The starting design is a 71-residue minibinder that rests its β-sheet against the cobalamin biosynthesis protein CbiX from Ramlibacter, with one loop running along the edge of a target strand.

Target sequence: MTRPAVILFGHGSRDPAWREPMDALALRISELSPDTAVICAFLELQAPDFAAAMTELARGGADRVTVLPMFLGVGKHARKDLPRLVEAARVAHPGVSVHLLPSVGERADVLDLLANAVLQADP

Starting design: GEEVDIRLSEDIYLRFSFYHDELEGRDVYYYLAARVRKVGGEIRAIGYYKYIELSKEDFYRLLEELRRLAQ

Backbone model:
Amino acid sequence: MTRPAVILFGHGSRDPAWREPMDALALRISELSPDTAVICAFLELQAPDFAAAMTELARGGADRVTVLPMFLGVGKHARKDLPRLVEAARVAHPGVSVHLLPSVGERADVLDLLANAVLQADP
Amino acid sequence: GEEVDIRLSEDIYLRFSFYHDELEGRDVYYYLAARVRKVGGEIRAIGYYKYIELSKEDFYRLLEELRRLAQ
Repeated sequence: MTRPAVILFGHGSRDPAWREPMDALALRISELSPDTAVICAFLELQAPDFAAAMTELARGGADRVTVLPMFLGVGKHARKDLPRLVEAARVAHPGVSVHLLPSVGERADVLDLLANAVLQADP
Repeated sequence: GEEVDIRLSEDIYLRFSFYHDELEGRDVYYYLAARVRKVGGEIRAIGYYKYIELSKEDFYRLLEELRRLAQ
């Protein structure tokens, strides 16, 4: 039986309010899937970082972690850094499968949703 | 980090996990909290992990108080 978990991964900011939309999404995911653990993690400037989030989920019994990068744009460092973090997590937690999704800015379904939201605001 | 489980019901606990990190030269003290179901020796965290940053003093005070409550 799979014990799924989700990491919502953001860049981070010194502004503590920056994480609030990610927290709202995490709550929404947990409402849609109550048995799924959901945690927000950050590349820099805010805690927890990716490694700490993976440790917490593994200690909480997760055996399948899906990672959604919360980037509209993907810079060279984020493109290189996140795959390295995922590989390090696979080494550190061999009993946990880690699946890295395309960032939100790369997903056609997200782009379609946003485009429709803007166009439908003008009935 | 240090974890403390507080029982909410027969199978459900509130897990507090306490962490201390250094981010760009500043110390960050925080906990992550989530519900954990414990059934038949199996542990499964469920739902959204809440994040709360604390002062160093509040971090250690809360950890100690939760450890007492968990006993």

Target residues are labelled as such throughout, and all others belong to the binder. In the loop, G47 and Y49 form backbone hydrogen bonds with target V38, while the Y49 ring lies against target V38, I39, E56 and L57. S17 and Y19 hydrogen-bond to target E56, and R37, R44 and I46 gather around target D35.

All structures and binding changes described here are computational predictions rather than experimental observations. Each design is made from, and compared with, the best one so far, called the reference.

The I43E + I46V substitutions reduce predicted affinity for the target. In the reference, I43 grazes target R59 to G61 and I46 rests on target D35. The variant cannot be placed reliably, so it is unclear whether the new charge or the shorter side chain is responsible. The starting design remains the reference.

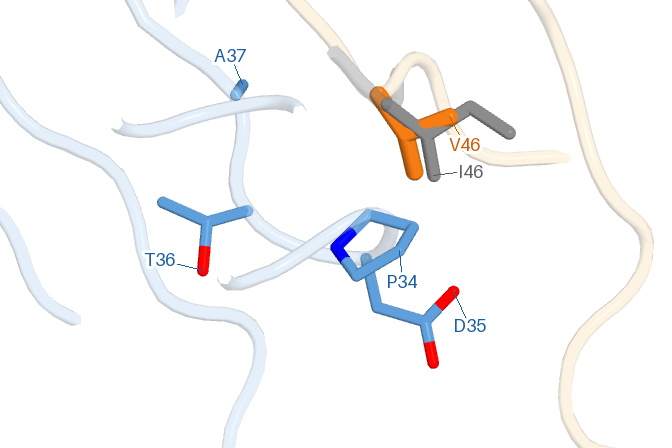
I46V beside target P34 to A37, with the old side chain in gray, the new one in orange and target residues in blue. Only one of the repeated predictions is pictured each time, with dashes for its possible hydrogen bonds; the text counts only contacts that most of the models share.

R15Q + Y49R merits a look because it severely impairs modelled binding. R15 ordinarily hydrogen-bonds to the backbone of target R59, and Y49 covers a largely nonpolar patch. No dependable pose emerges, but arginine at 49 would plausibly be costly to bury there. Neither mutation is kept.

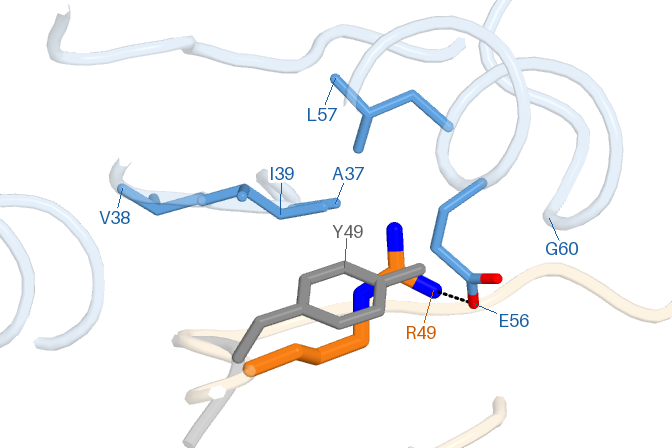
Y49R among target A37, V38, I39, E56, L57 and G60.

D21T is predicted to leave the binder holding the target more tightly. Both side chains, on strand 2, only brush target A47. Elsewhere, R44 gains packing against target D35, L23 loses contact with target A47, and R26 loses its hydrogen bond to target L45. These shifts do not readily explain the gain. This design becomes the reference.

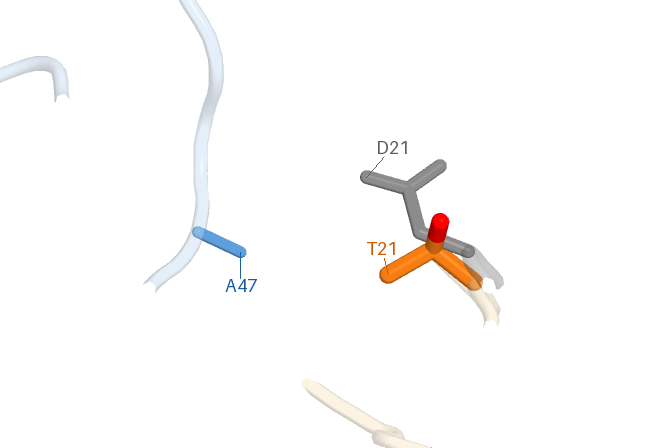
D21T next to target A47.

Following S17R + A34H, computed affinity increases relative to the reference. On strand 2, R17 replaces the serine's hydrogen bond to target E56 with a salt bridge and lies along target R59 despite their like charges. H34 just reaches target E56, which Y19 now also packs against, while Y30 and L32 lose some packing. The salt bridge is a plausible cause, although the mutations are not tested separately. Both are carried forward.

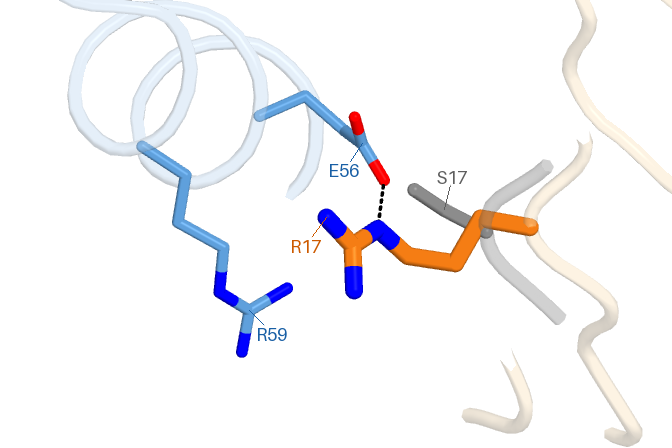
S17R with target E56 and R59.

The predicted outcome of Y19H + E24R for target engagement is essentially no change. H19 preserves the hydrogen bond to target E56 but not the tyrosine's packing. In its loop, R24 still leans on target L45 and gains a salt bridge to target E44, a benefit perhaps offset by nearby target R14. The reference stands.

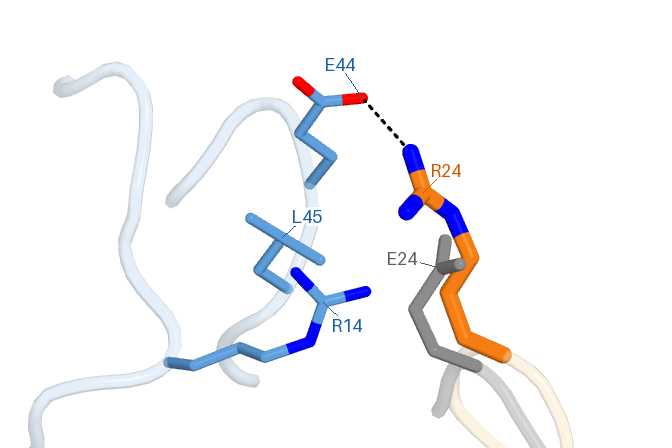
E24R near target R14, E44 and L45.

The L23I + E64R substitutions are about neutral with respect to predicted affinity. I23 extends the leucine's contact with target Q46 to target L45 and A47, while position 64, on the binder's helix, makes no lasting contact in either form. The broader packing brings no evident benefit in this pairing, which is not adopted.

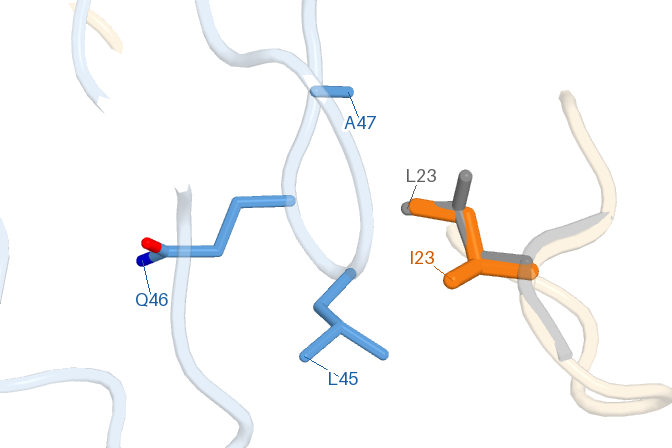
L23I against target L45, Q46 and A47.

L23D + L32Q + R37L + G47N is of interest because it greatly weakens computed binding. It puts polar groups in place of the leucines that contact target Q46 and E56, removes the R37 salt bridge to target D35, and adds a side chain where G47 pairs with the backbone of target T36 and V38. With no trustworthy pose, these effects cannot be separated, and the design is dropped.

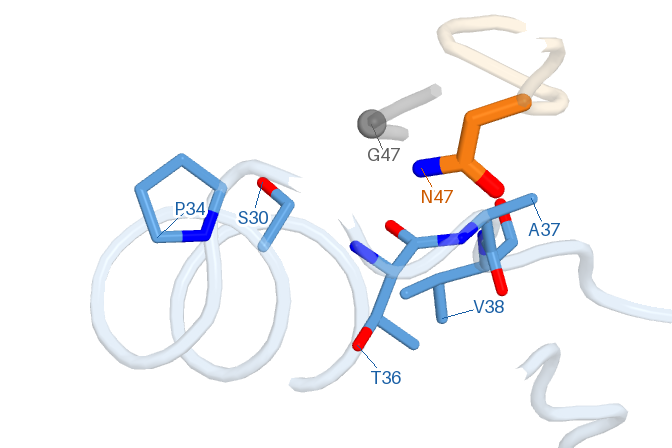
G47N, overlaid on the reference pose, with target S30, P34, T36, A37 and V38.

L32M + R44S + Y49Q + Y51E is expected to leave the binder attached far less tightly. In the reference, L32 touches target E56, R44 spans target R3 and D35, and Y51 lies on target R19, A47 and P48. Losing both tyrosine rings probably strips away much nonpolar contact, though the variant's placement is uncertain. The reference is unchanged.

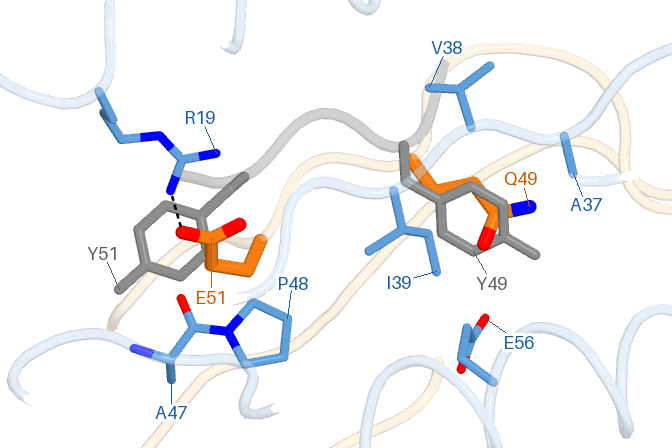
Y49Q + Y51E with target R19, A37 to I39, A47, P48 and E56.

Predicted affinity following R17N + H34R + R37N + G47F decreases sharply. The arginines that pair with target E56 and D35 are both gone, and a bulky ring replaces the glycine beside the target strand. The variant has no well-defined pose, so whether R34 could reach target E56 instead is unknown. None of these mutations is retained.

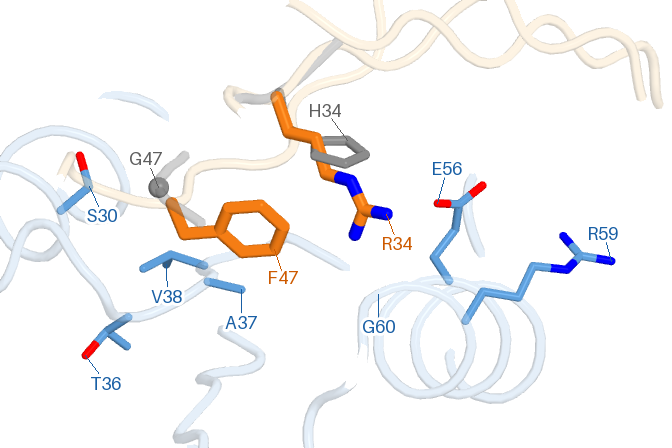
G47F + H34R, overlaid on the reference pose, with target S30, T36 to V38, E56, R59 and G60.

The modelled outcome of R44D + I46Y + G47N + Y49M is a large loss of engagement. All four mutations fall in the segment that follows target D35 to I39. Aspartate at 44 may repel target D35, and the others may disturb the backbone pairing, but no reliable structure is available to confirm this. The design is set aside.

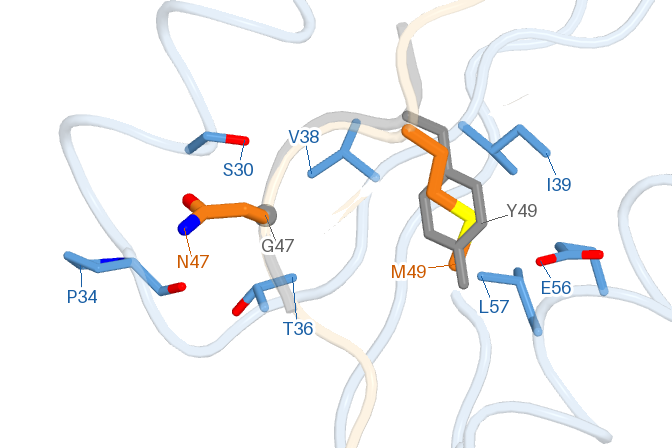
Y49M + G47N with target S30, P34, T36, V38, I39, E56 and L57.

The Y19H + L23I + F59Y + A70S substitutions enhance predicted affinity. H19 keeps both the hydrogen bond and the packing with target E56, a residue that Y49 no longer lies against, and I23 again covers target L45 to A47. Positions 59 and 70, on the helix, have no persistent target contact. Since Y19H and L23I each appear earlier in neutral designs, the contacts do not identify the source of the gain. All four enter the reference.

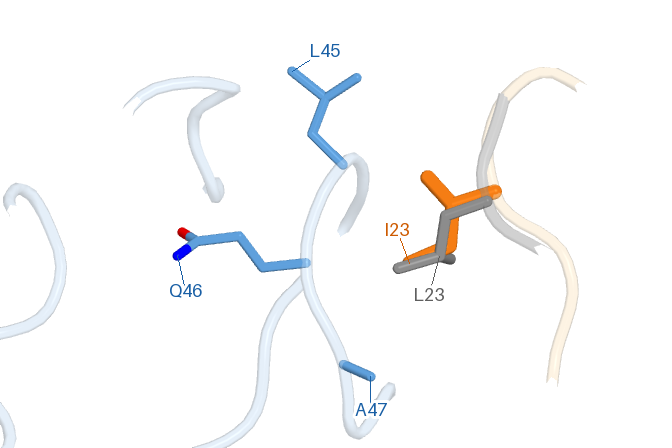
L23I alongside target L45, Q46 and A47.

R17E + L32Y deserves attention because it impairs predicted binding. Reversing the charge moves the salt bridge from target E56 to target R59 and leaves E17 close to the acidic target E56. Y32 adds contact with target P48, but H19 and Y49 each lose packing. The result suggests that target E56 is the better partner for position 17, although the larger residue at 32 may contribute. The reference is kept.

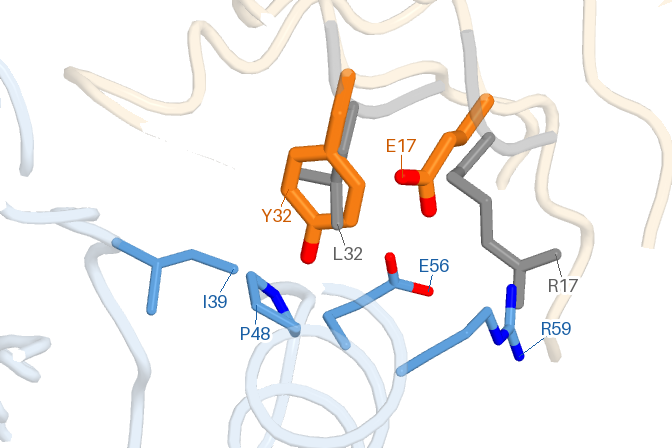
L32Y + R17E with target I39, P48, E56 and R59.

I23V + L32Y + Y49Q + Y51E probably leaves the binder much less tightly bound, according to the prediction. Q49 keeps the backbone bond to target V38 but loses packing with target A37, V38 and L57. E51 forms a salt bridge to target R19, yet it and V23 both lose target A47, while Y32 contacts the same residues as leucine. The new ion pair apparently cannot make up for the lost packing, and the design is discarded.

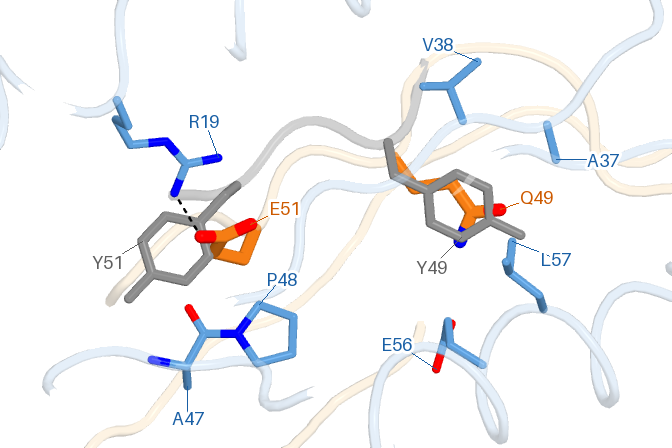
Y49Q + Y51E with target R19, A37, V38, A47, P48, E56 and L57.

Relative to the reference, computed affinity decreases after R35A + G47F + Y48F + Y51F. F47 reaches target S30 and keeps its backbone bond to target V38, but exchanges the one to target T36 for target P34. F48 loses target D23, and Y49 stops packing against target A37 and V38. F51 preserves the tyrosine's contacts and R35 has little contact to lose, so a shifted loop is the likelier cause. The reference stays.

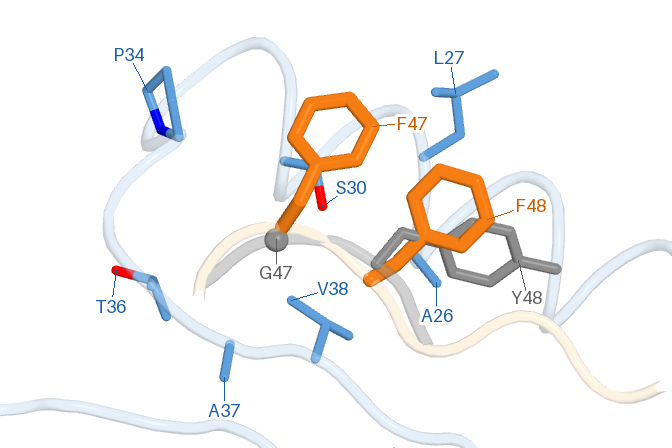
Y48F + G47F with target A26, L27, S30, P34 and T36 to V38.

For target engagement, the predicted outcome of L32F + R35F + E42K + I46S is a loss. S46 trades packing on target D35 for a backbone bond to target A37. Despite some new packing nearby, R44 loses its hold on target R3 and D35, and A45 its backbone bond to target G60. F32 adds target P48, while F35 and K42 make no stable contact. Strand 4 may therefore sit less well without isoleucine. The design is not pursued.

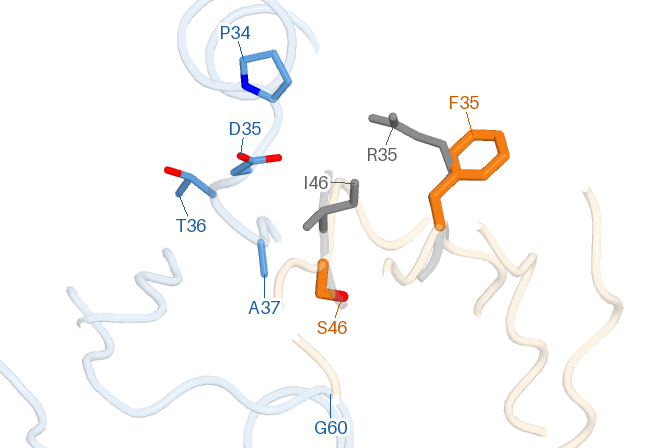
I46S + R35F with target P34 to A37 and G60.

The I23V + E24M + E42Y + A45W substitutions are roughly neutral for modelled affinity. V23 loses target A47, and M24 gives up the salt bridge to target R14 while staying on target L45. W45 lacks the backbone bond to target G60 but lies across target R59 and G60, and Y42 remains unengaged. Either the lost contacts matter little or the tryptophan compensates. The reference is retained.

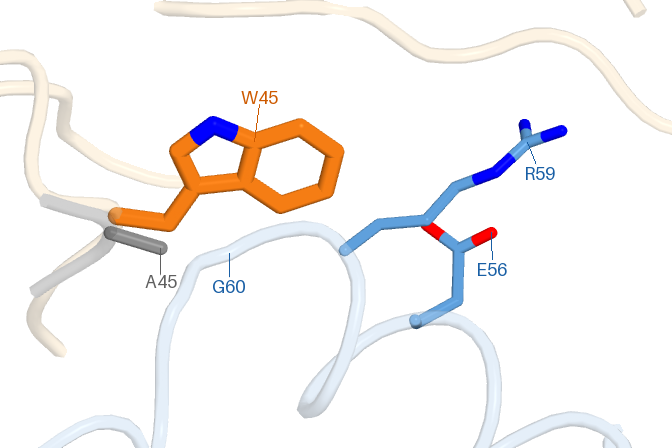
A45W beside target E56, R59 and G60.

R17M + E24I + R37F + I46Y is worth examining because it weakens predicted binding. M17, I24 and Y46 preserve the packing of the residues they replace, but the salt bridges to target E56, R14 and D35 all disappear. R44 also loses its hydrogen bond to target D35, and H19 its packing on target E56. As the preceding design tolerates losing the bridge to target R14, the two arginines are probably the costlier losses. These mutations are not adopted.

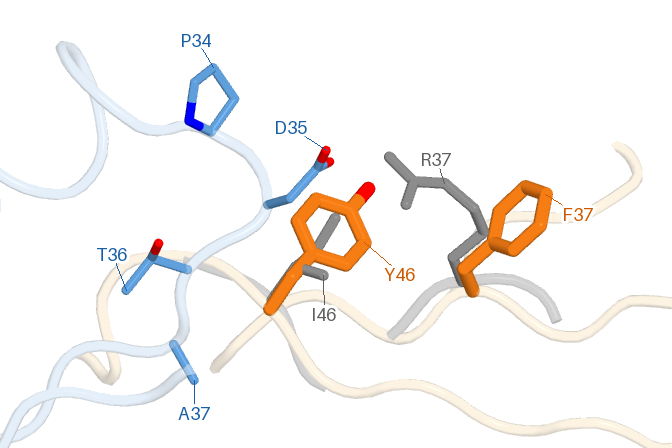
I46Y + R37F with target P34 to A37.

The best design overall carries S17R + Y19H + D21T + L23I + A34H + F59Y + A70S. It is predicted to bind far better than the starting design, and its interface is modelled with confidence.

Final design: GEEVDIRLSEDIYLRFRFHHTEIEGRDVYYYLAHRVRKVGGEIRAIGYYKYIELSKEDYYRLLEELRRLSQ

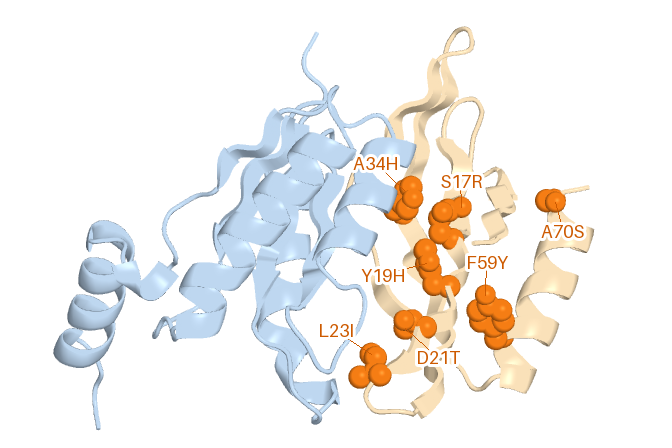
The final complex, with the target in pale blue, the binder in pale orange and side chains that differ from the start as orange spheres.

Because most mutations are tested in groups, the preferences at individual positions are inferences. The predictions favor a binder whose loop pairs with the backbone of target T36 and V38, with glycine at 47 and aromatic side chains covering the surrounding surface: Y48 on target D23, A26 and L27, Y49 on target A37 to I39 and L57, and Y51 on target R19, A47 and P48.

On either side, they favor arginine at 17 and 37, facing target E56 and D35 respectively. Histidine or tyrosine at 19 adds a hydrogen bond to target E56, with L32 packed alongside, while R44 and I46 seat strand 4 against target D35. Threonine is preferred to aspartate at 21, the only gain traced to a single mutation. Position 23 accommodates branched aliphatic residues, and 24 and 45 appear tolerant. The predictions argue against adding a side chain at 47, replacing the rings at 49 and 51 with polar or charged groups, exchanging I46, or giving up the arginines that pair with the target's acidic residues.